User: An arginine sits on a helix beside a proline-rich loop in my target, a bacterial carboxymuconolactone decarboxylase family protein. How does this antibody Fv meet it?

Target: MPNHPRVDAERYAEGVAKYREIYGPDLPLAEHGSSDFFDLMMGHLFGEVWTGEALPVATRRLLVMGVLAAQHEFDTLGIQFSNALRTGELTTDQVREVVIQLIPYVGYPSSGSLFRVSETAIANHGAVK

Starting design: VH: EVQLVQSGAEVKKPGSSVKVSCKASGGTFSYYYYSWVRQAPGQGLEWMGGILPIFGIINYAQKFQGRVTITADESTSTAYMELSSLRSEDTAVYYCARINFLSPDILIESWGQGTLVTVSS VL: NFMLTQPHSVSESPGKTVTISCTRSSGSIGKFYVKWYQQRPGSAPTTVIYRDKDVPSGVPDRFSGSIDSSSNSASLTISGLKTEDEADYYCQSVDEKNTQYVFGGGTKLTVL

A model of the two together, with the target as the first chain:
Amino acid sequence: MPNHPRVDAERYAEGVAKYREIYGPDLPLAEHGSSDFFDLMMGHLFGEVWTGEALPVATRRLLVMGVLAAQHEFDTLGIQFSNALRTGELTTDQVREVVIQLIPYVGYPSSGSLFRVSETAIANHGAVK
Amino acid sequence: EVQLVQSGAEVKKPGSSVKVSCKASGGTFSYYYYSWVRQAPGQGLEWMGGILPIFGIINYAQKFQGRVTITADESTSTAYMELSSLRSEDTAVYYCARINFLSPDILIESWGQGTLVTVSS
Amino acid sequence: NFMLTQPHSVSESPGKTVTISCTRSSGSIGKFYVKWYQQRPGSAPTTVIYRDKDVPSGVPDRFSGSIDSSSNSASLTISGLKTEDEADYYCQSVDEKNTQYVFGGGTKLTVL
């Protein structure tokens, strides 16, 4: 019987609400208490870090995009581009500007993947009526 | 091209278990959410659960909690659904389906061909 | 958990417009995306509407989706009905924790 979650239900729910803001309302989530990893991710990362008031969500997402690009996590970076477009945090022109800014820091050999995931996000966004 | 190929039809006795497989091709296996949906003859669609392997998220419909086990094997790009304590009302076509979470539009949802499971004495 | 309620059947003549409703029993319909599926006999379902109103590539633009917060329902509207639209239609949504997906009971569309 899972009866010792690392994060209480109220903090978990706060994390879920912030997660939905960042990644959208239709993604599947783990049940509270089913995984220490997800309890900590919802409670700490989304419930405490992303809820901080010193930086807005849009600024925090740009920081995360830089880290993902440097780590060559391009598929995950594509998720960030897609969500930034969905929320209006970035326009298509601004997504392309982020790519331009990141090219010298990831290097041209990796820039093909960077270009691919950003243009895929833009194309999918433009297909929505 | 994205394809989901399911294991073949099965005939089972009440009280036994069935494990249906769903082999995926195309894309990075772990980045898709794999749902299991069943449809009894002449009836509607019923969601049973799903798995997102990259984050280890597993969801079970409350109706099937305790009877269904959903797993995935990245090395073979195969998702599995096992239903235990079978009853005659579990006779249905069992589908797997997947959604690409790299796209905010969830533009491509692929369905397997379905697996008929018949539970009879 | 919640239920999605659809009419059991609807019928209409070719060229006309039909609307299929999908009413959510608890929680706000507009808080979570609604997806609509079409299923022809002997086939797996296919998506005709996602994210409440978005039409996938390859689906005719005579398919549309809408949300009505006052009745807590979603609607699938098919204009210019064709005989090939005769199928079963299901709505789908998710619970407030994003852990439970629910299909509506399904609607059989007959084109007379």

Expert: All structures and binding effects here are computed, not measured. Numbering is sequential along each chain; binder residues carry VH or VL, and the rest are the target's. VL meets that arginine, Arg20, and both chains contact the loop from Pro25 to Glu31. VH also reaches helices bearing Phe38, Asp75 and Ile79.

User: What about phenylalanine in place of VH Leu102 and lysine in place of VL Phe32?

Expert: The leucine rests against Asp75 and Ile79, and VL Phe32 against Arg20. Predicted binding is reduced. No reliable pose emerges, though lysine might repel Arg20.

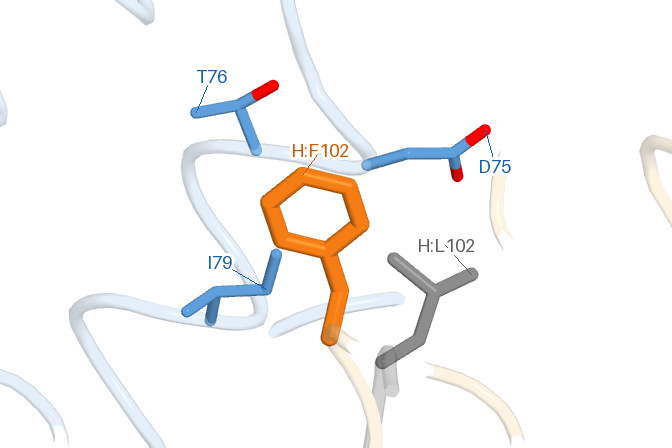
Phenylalanine in place of VH Leu102 is overlaid on the earlier pose near Asp75, Thr76 and Ile79 (old side chain gray, new orange, target blue). Throughout, dashed lines are the polar contacts of just the one model drawn; a bond that most other predictions lack is treated as absent in the text.

User: Arginine in place of VH Ile57, with tyrosine in place of VL Asp95?

Expert: The isoleucine contacts Leu29 and Phe38; the aspartate grazes Arg20. This trial ranks lower. Its pose is uncertain, but a charge may suit that hydrophobic patch poorly.

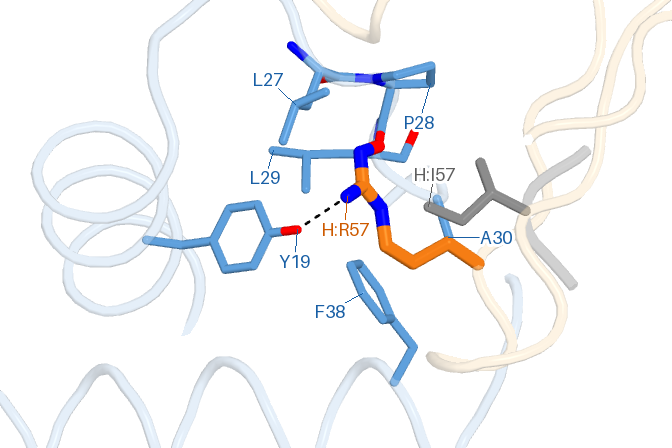
Arginine in place of VH Ile57 appears near Leu29, Ala30 and Phe38.

User: Arginine in place of VH Leu102, with aspartate in place of VL Glu96?

Expert: The leucine meets Asp75 and Ile79, while the glutamate's backbone hydrogen-bonds to Arg20. Predicted binding is improved, making this the working design. Both new residues only brush the target, and VL Asn98 gains contact with Pro28. Arginine may complement acidic Asp75, but the contacts explain little.

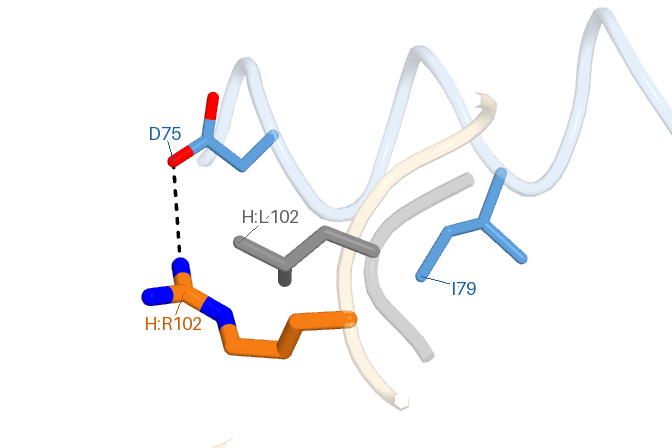
Arginine in place of VH Leu102 appears near Asp75 and Ile79, with the old binder overlaid on the new pose.

User: Tyrosine in place of VL Asn98 and lysine in place of VL Thr99?

Expert: In CDR-L3, the asparagine hydrogen-bonds to Arg20 and the backbones of Pro25, Leu27 and Leu29; the threonine bonds to Glu31. The variant ranks far lower. It has no dependable pose, plausibly because this polar network is disrupted.

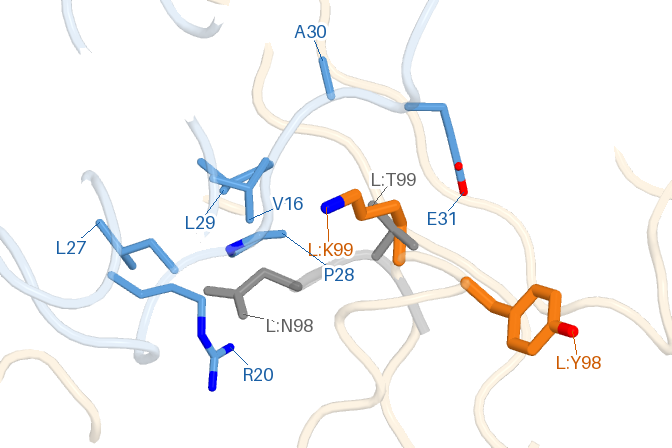
Tyrosine in place of VL Asn98 and lysine in place of VL Thr99 are overlaid on the earlier pose near Arg20 and Glu31.

User: Valine in place of VH Ile57, with methionine in place of VH Arg102?

Expert: The isoleucine lies against Ala30 and Phe38; the arginine skims Asp75 and Ile79. Predicted binding is essentially unchanged, and the working design stays. Valine adds Leu29 and methionine leans on Ile79, so hydrophobic contact may offset the lost charge.

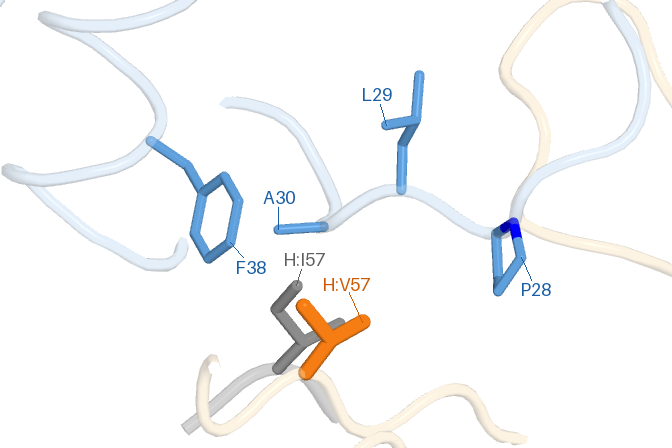
Valine in place of VH Ile57 appears beside Leu29, Ala30 and Phe38.

User: Asparagine in place of VL Asp54 and isoleucine in place of VL Val94?

Expert: The aspartate contacts Val128, and the valine just reaches Arg20 and Pro25. This pair ranks far higher and is carried forward. Asparagine keeps Val128 and isoleucine reaches Pro28, although some VL hydrogen bonds to Arg20 and Pro25 disappear. Better packing against the proline ring could be responsible, as could removing a negative charge.

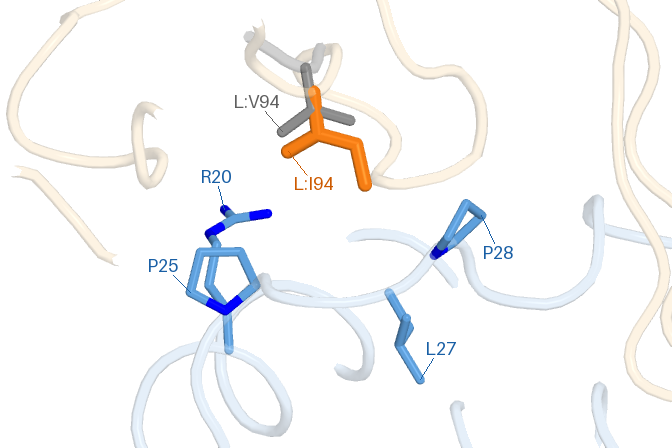
Isoleucine in place of VL Val94 is shown with Pro25 and Pro28.

User: Glutamate in place of VL Lys53, with tryptophan in place of VL Tyr101?

Expert: The lysine grazes Lys129; the tyrosine hydrogen-bonds to Asp26's backbone and rests on Pro28. Predicted binding is greatly reduced. The binder shifts, and neither replacement holds a lasting contact. Tryptophan, bulkier and lacking the hydroxyl, may fit this loop poorly.

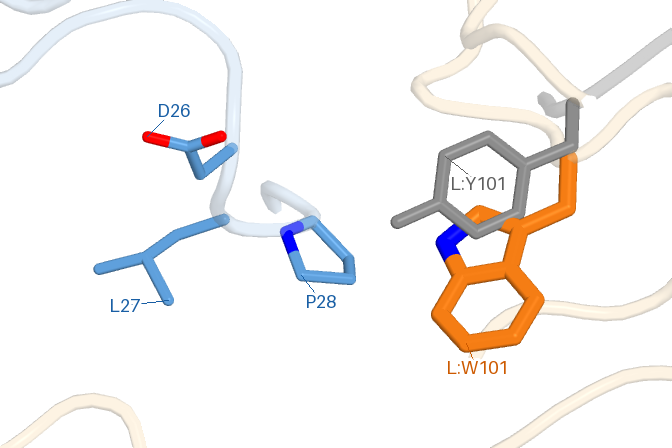
Tryptophan in place of VL Tyr101 is shown with Asp26, Leu27 and Pro28.

User: Leucine in place of VH Arg102, with lysine in place of VL Phe32?

Expert: The arginine now contacts Asp75 and hydrogen-bonds to Thr76; the phenylalanine lies against Arg20. The variant is predicted to bind far worse. In an altered pose, leucine meets Ile79 and lysine sits near Arg20. Charge repulsion is a likely contributor.

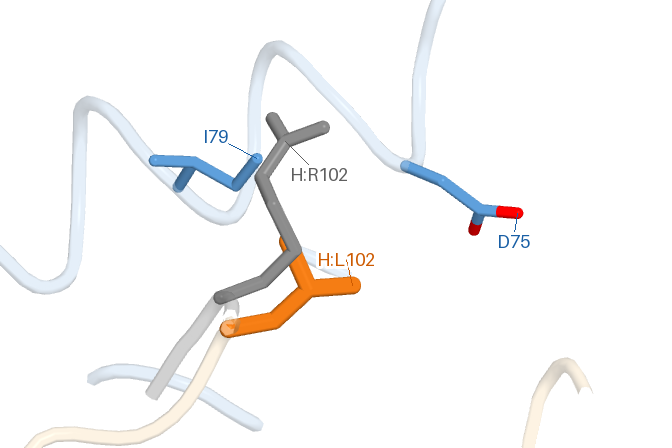
Leucine in place of VH Arg102 appears near Asp75 and Ile79, with the old binder overlaid on the new pose.

User: Tryptophan in place of VH Ile57 and phenylalanine in place of VL Asn98?

Expert: The isoleucine touches Ala30 and Phe38; the asparagine bonds to the backbones of Leu27 and Leu29. Together they are predicted to be harmful mutations. Both rings find contacts, but the Leu27 bond goes and VL Phe32 leaves Arg20. Added bulk apparently cannot compensate.

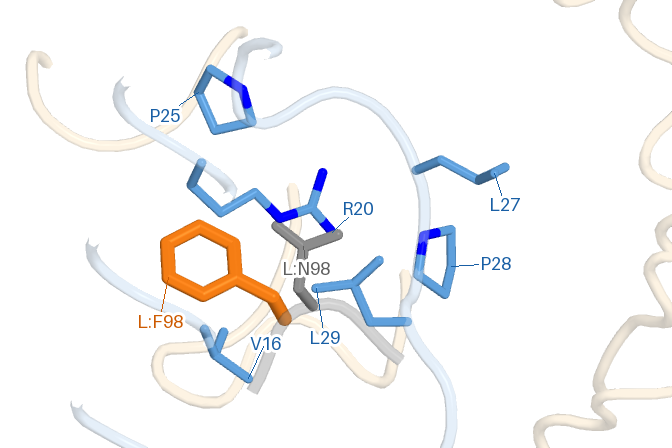
Phenylalanine in place of VL Asn98 appears among Val16, Arg20, Pro25 and Leu29.

User: Glycine in place of VH Asp105, with aspartate in place of VL Asn54?

Expert: VH Asp105 hydrogen-bonds to Ser82 and touches Asn124; the asparagine meets Val128. This trial ranks lower. Glycine scarcely reaches Asn124, and although the Val128 contact persists, VL Arg51 loses its salt bridge to Asp26. Either mutation could account for the drop.

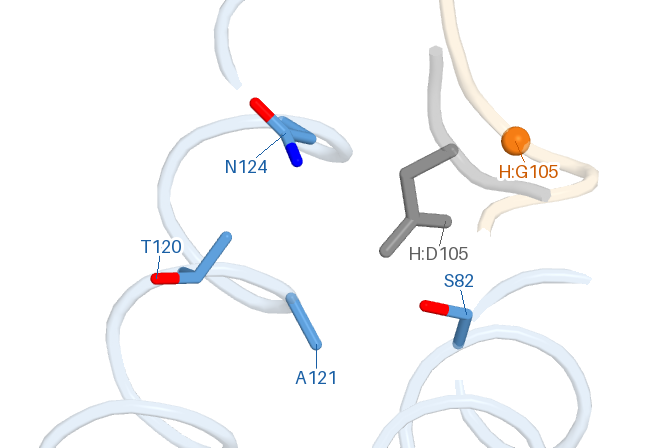
Glycine in place of VH Asp105 is shown with Ser82 and Asn124.

User: Glycine in place of both VL Phe32 and VL Lys97?

Expert: The phenylalanine contacts Arg20, and the lysine brushes Val16. The variant is predicted to bind better and becomes the working design. The glycines make little contact, but the backbones of VL Lys31 and VL Asp95 gain hydrogen bonds to Arg20. Removing bulk or positive charge may let that arginine settle against the main chain.

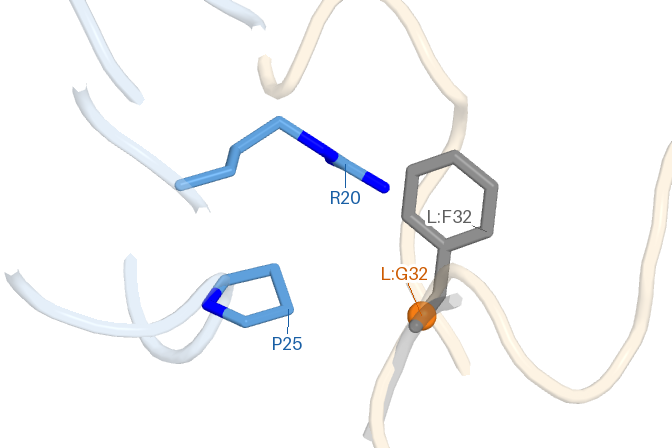
Glycine in place of VL Phe32 appears beside Arg20 and Pro25.

User: Arginine in place of VH Phe101, with aspartate in place of VL Gly32?

Expert: The phenylalanine rests on Leu27; the glycine skims Arg20 and Pro25. Predicted binding is reduced, even though aspartate forms a salt bridge with Arg20. The new arginine still touches Leu27 but may be a poorer partner for that hydrophobic residue.

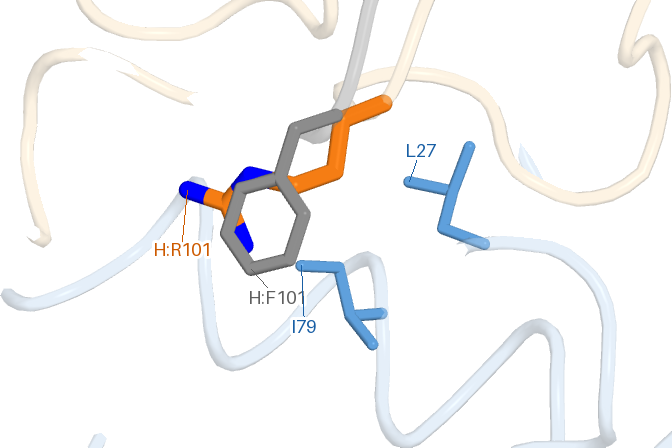
Arginine in place of VH Phe101 is shown with Leu27 and Ile79.

User: Valine in place of VH Ile57 and lysine in place of VL Gly32?

Expert: The isoleucine meets Ala30 and Phe38, and the glycine lies just beside Arg20. The pair ranks far lower. Valine keeps those contacts, but the binder moves, lysine approaches Arg20, and VL Lys31 loses its bond there. Since valine appears tolerated in an earlier pairing, repulsion from lysine is the likelier cause.

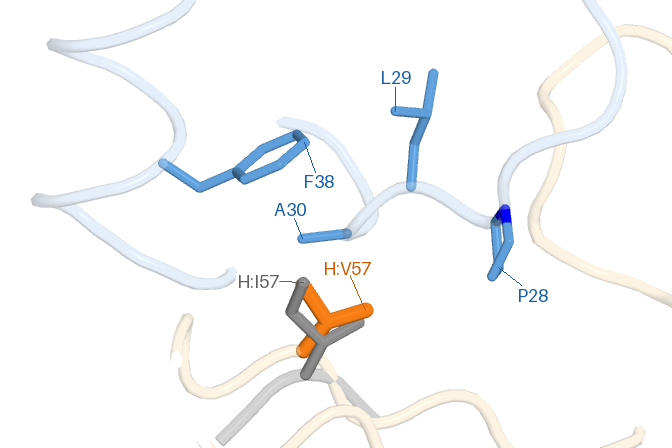
Valine in place of VH Ile57 appears near Pro28, Leu29, Ala30 and Phe38.

User: Tyrosine in place of VL Thr99, with phenylalanine in place of VL Tyr101?

Expert: The threonine bonds to Glu31; VL Tyr101 holds Asp26's backbone and Pro28. Predicted binding is sharply reduced. The new tyrosine takes over Asp26 and Pro28, while phenylalanine has no stable contact. The pose changes, suggesting that the original hydroxyls help align CDR-L3 with the target loop.

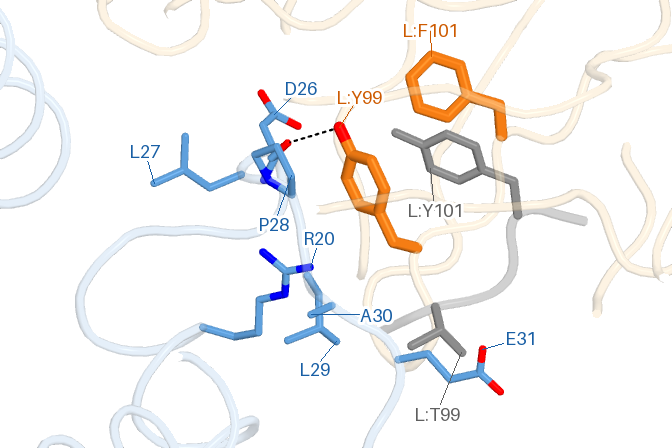
Tyrosine in place of VL Thr99 and phenylalanine in place of VL Tyr101 appear with Asp26, Pro28 and Glu31.

User: Serine in place of VH Pro104 and asparagine in place of VL Thr99?

Expert: The proline sits against Ile79, and the threonine bonds to Glu31. This combination is predicted to be very harmful. Serine touches Gly78 and Ile79, asparagine meets Leu29 instead of Glu31, and VH Arg102 trades its Asp75 salt bridge for Glu73. Losing the Glu31 bond or proline's rigidity may be costly.

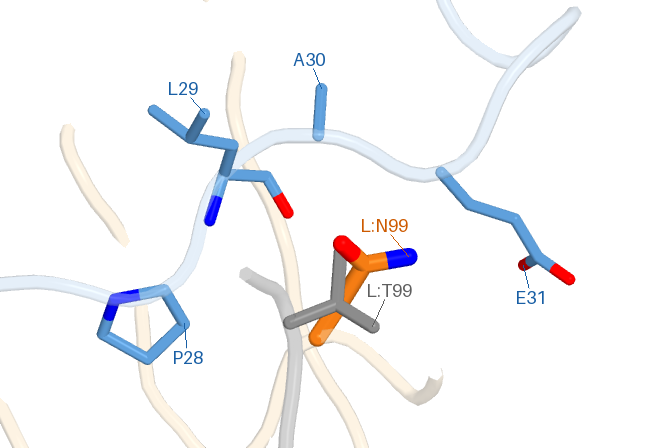
Asparagine in place of VL Thr99 is shown with Leu29 and Glu31.

User: Tryptophan in place of both VH Asn59 and VL Asn98?

Expert: Both asparagines hydrogen-bond to Leu29's backbone, and VL Asn98 also bonds to Arg20 and Leu27. The variant is predicted to bind much worse. The Leu29 bonds survive, but the other two vanish. Large rings probably cannot reproduce asparagine's compact hydrogen bonding.

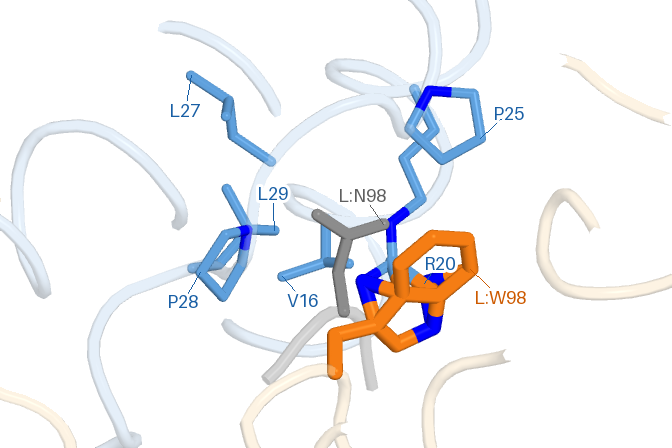
Tryptophan in place of VL Asn98 appears among Arg20, Pro25, Leu27 and Leu29.

User: Which design ranks highest overall?

Expert: The working design from the double-glycine trial: VH: EVQLVQSGAEVKKPGSSVKVSCKASGGTFSYYYYSWVRQAPGQGLEWMGGILPIFGIINYAQKFQGRVTITADESTSTAYMELSSLRSEDTAVYYCARINFRSPDILIESWGQGTLVTVSS VL: NFMLTQPHSVSESPGKTVTISCTRSSGSIGKGYVKWYQQRPGSAPTTVIYRDKNVPSGVPDRFSGSIDSSSNSASLTISGLKTEDEADYYCQSIDDGNTQYVFGGGTKLTVL

It carries VH Arg102 with VL Gly32, VL Asn54, VL Ile94, VL Asp96 and VL Gly97. It ranks far higher than the start, with a confidently predicted interface. The mutations enter in pairs, so none earns individual credit.

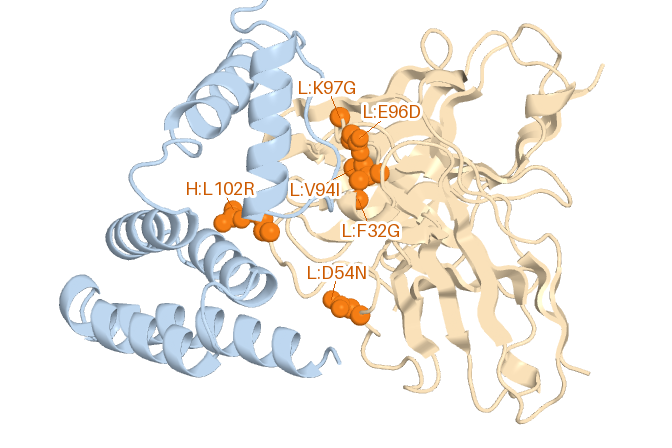
The whole complex shows the target in pale blue, the binder in pale orange and side chains differing from the start as orange spheres.

User: What does this target want from a binder?

Expert: Along the target loop, the predictions favor hydrogen-bonding side chains: VL Asn98 and VH Asn59 for its backbone, VL Thr99 for Glu31, and VL Tyr101 for Asp26's backbone. Around these they favor hydrophobic packing, with VL Ile94 on the prolines, VH Phe101 on Leu27, and VH Ile57 or valine on Phe38. Near Asp75 and Ile79, VH Arg102 fits, and methionine appears tolerated.

Beside Arg20, they favor small, uncharged residues that leave the binder's backbone accessible. They disfavor lysine at VL position 32, aromatic rings in place of VL Asn98, and replacing VL Thr99 or VL Tyr101.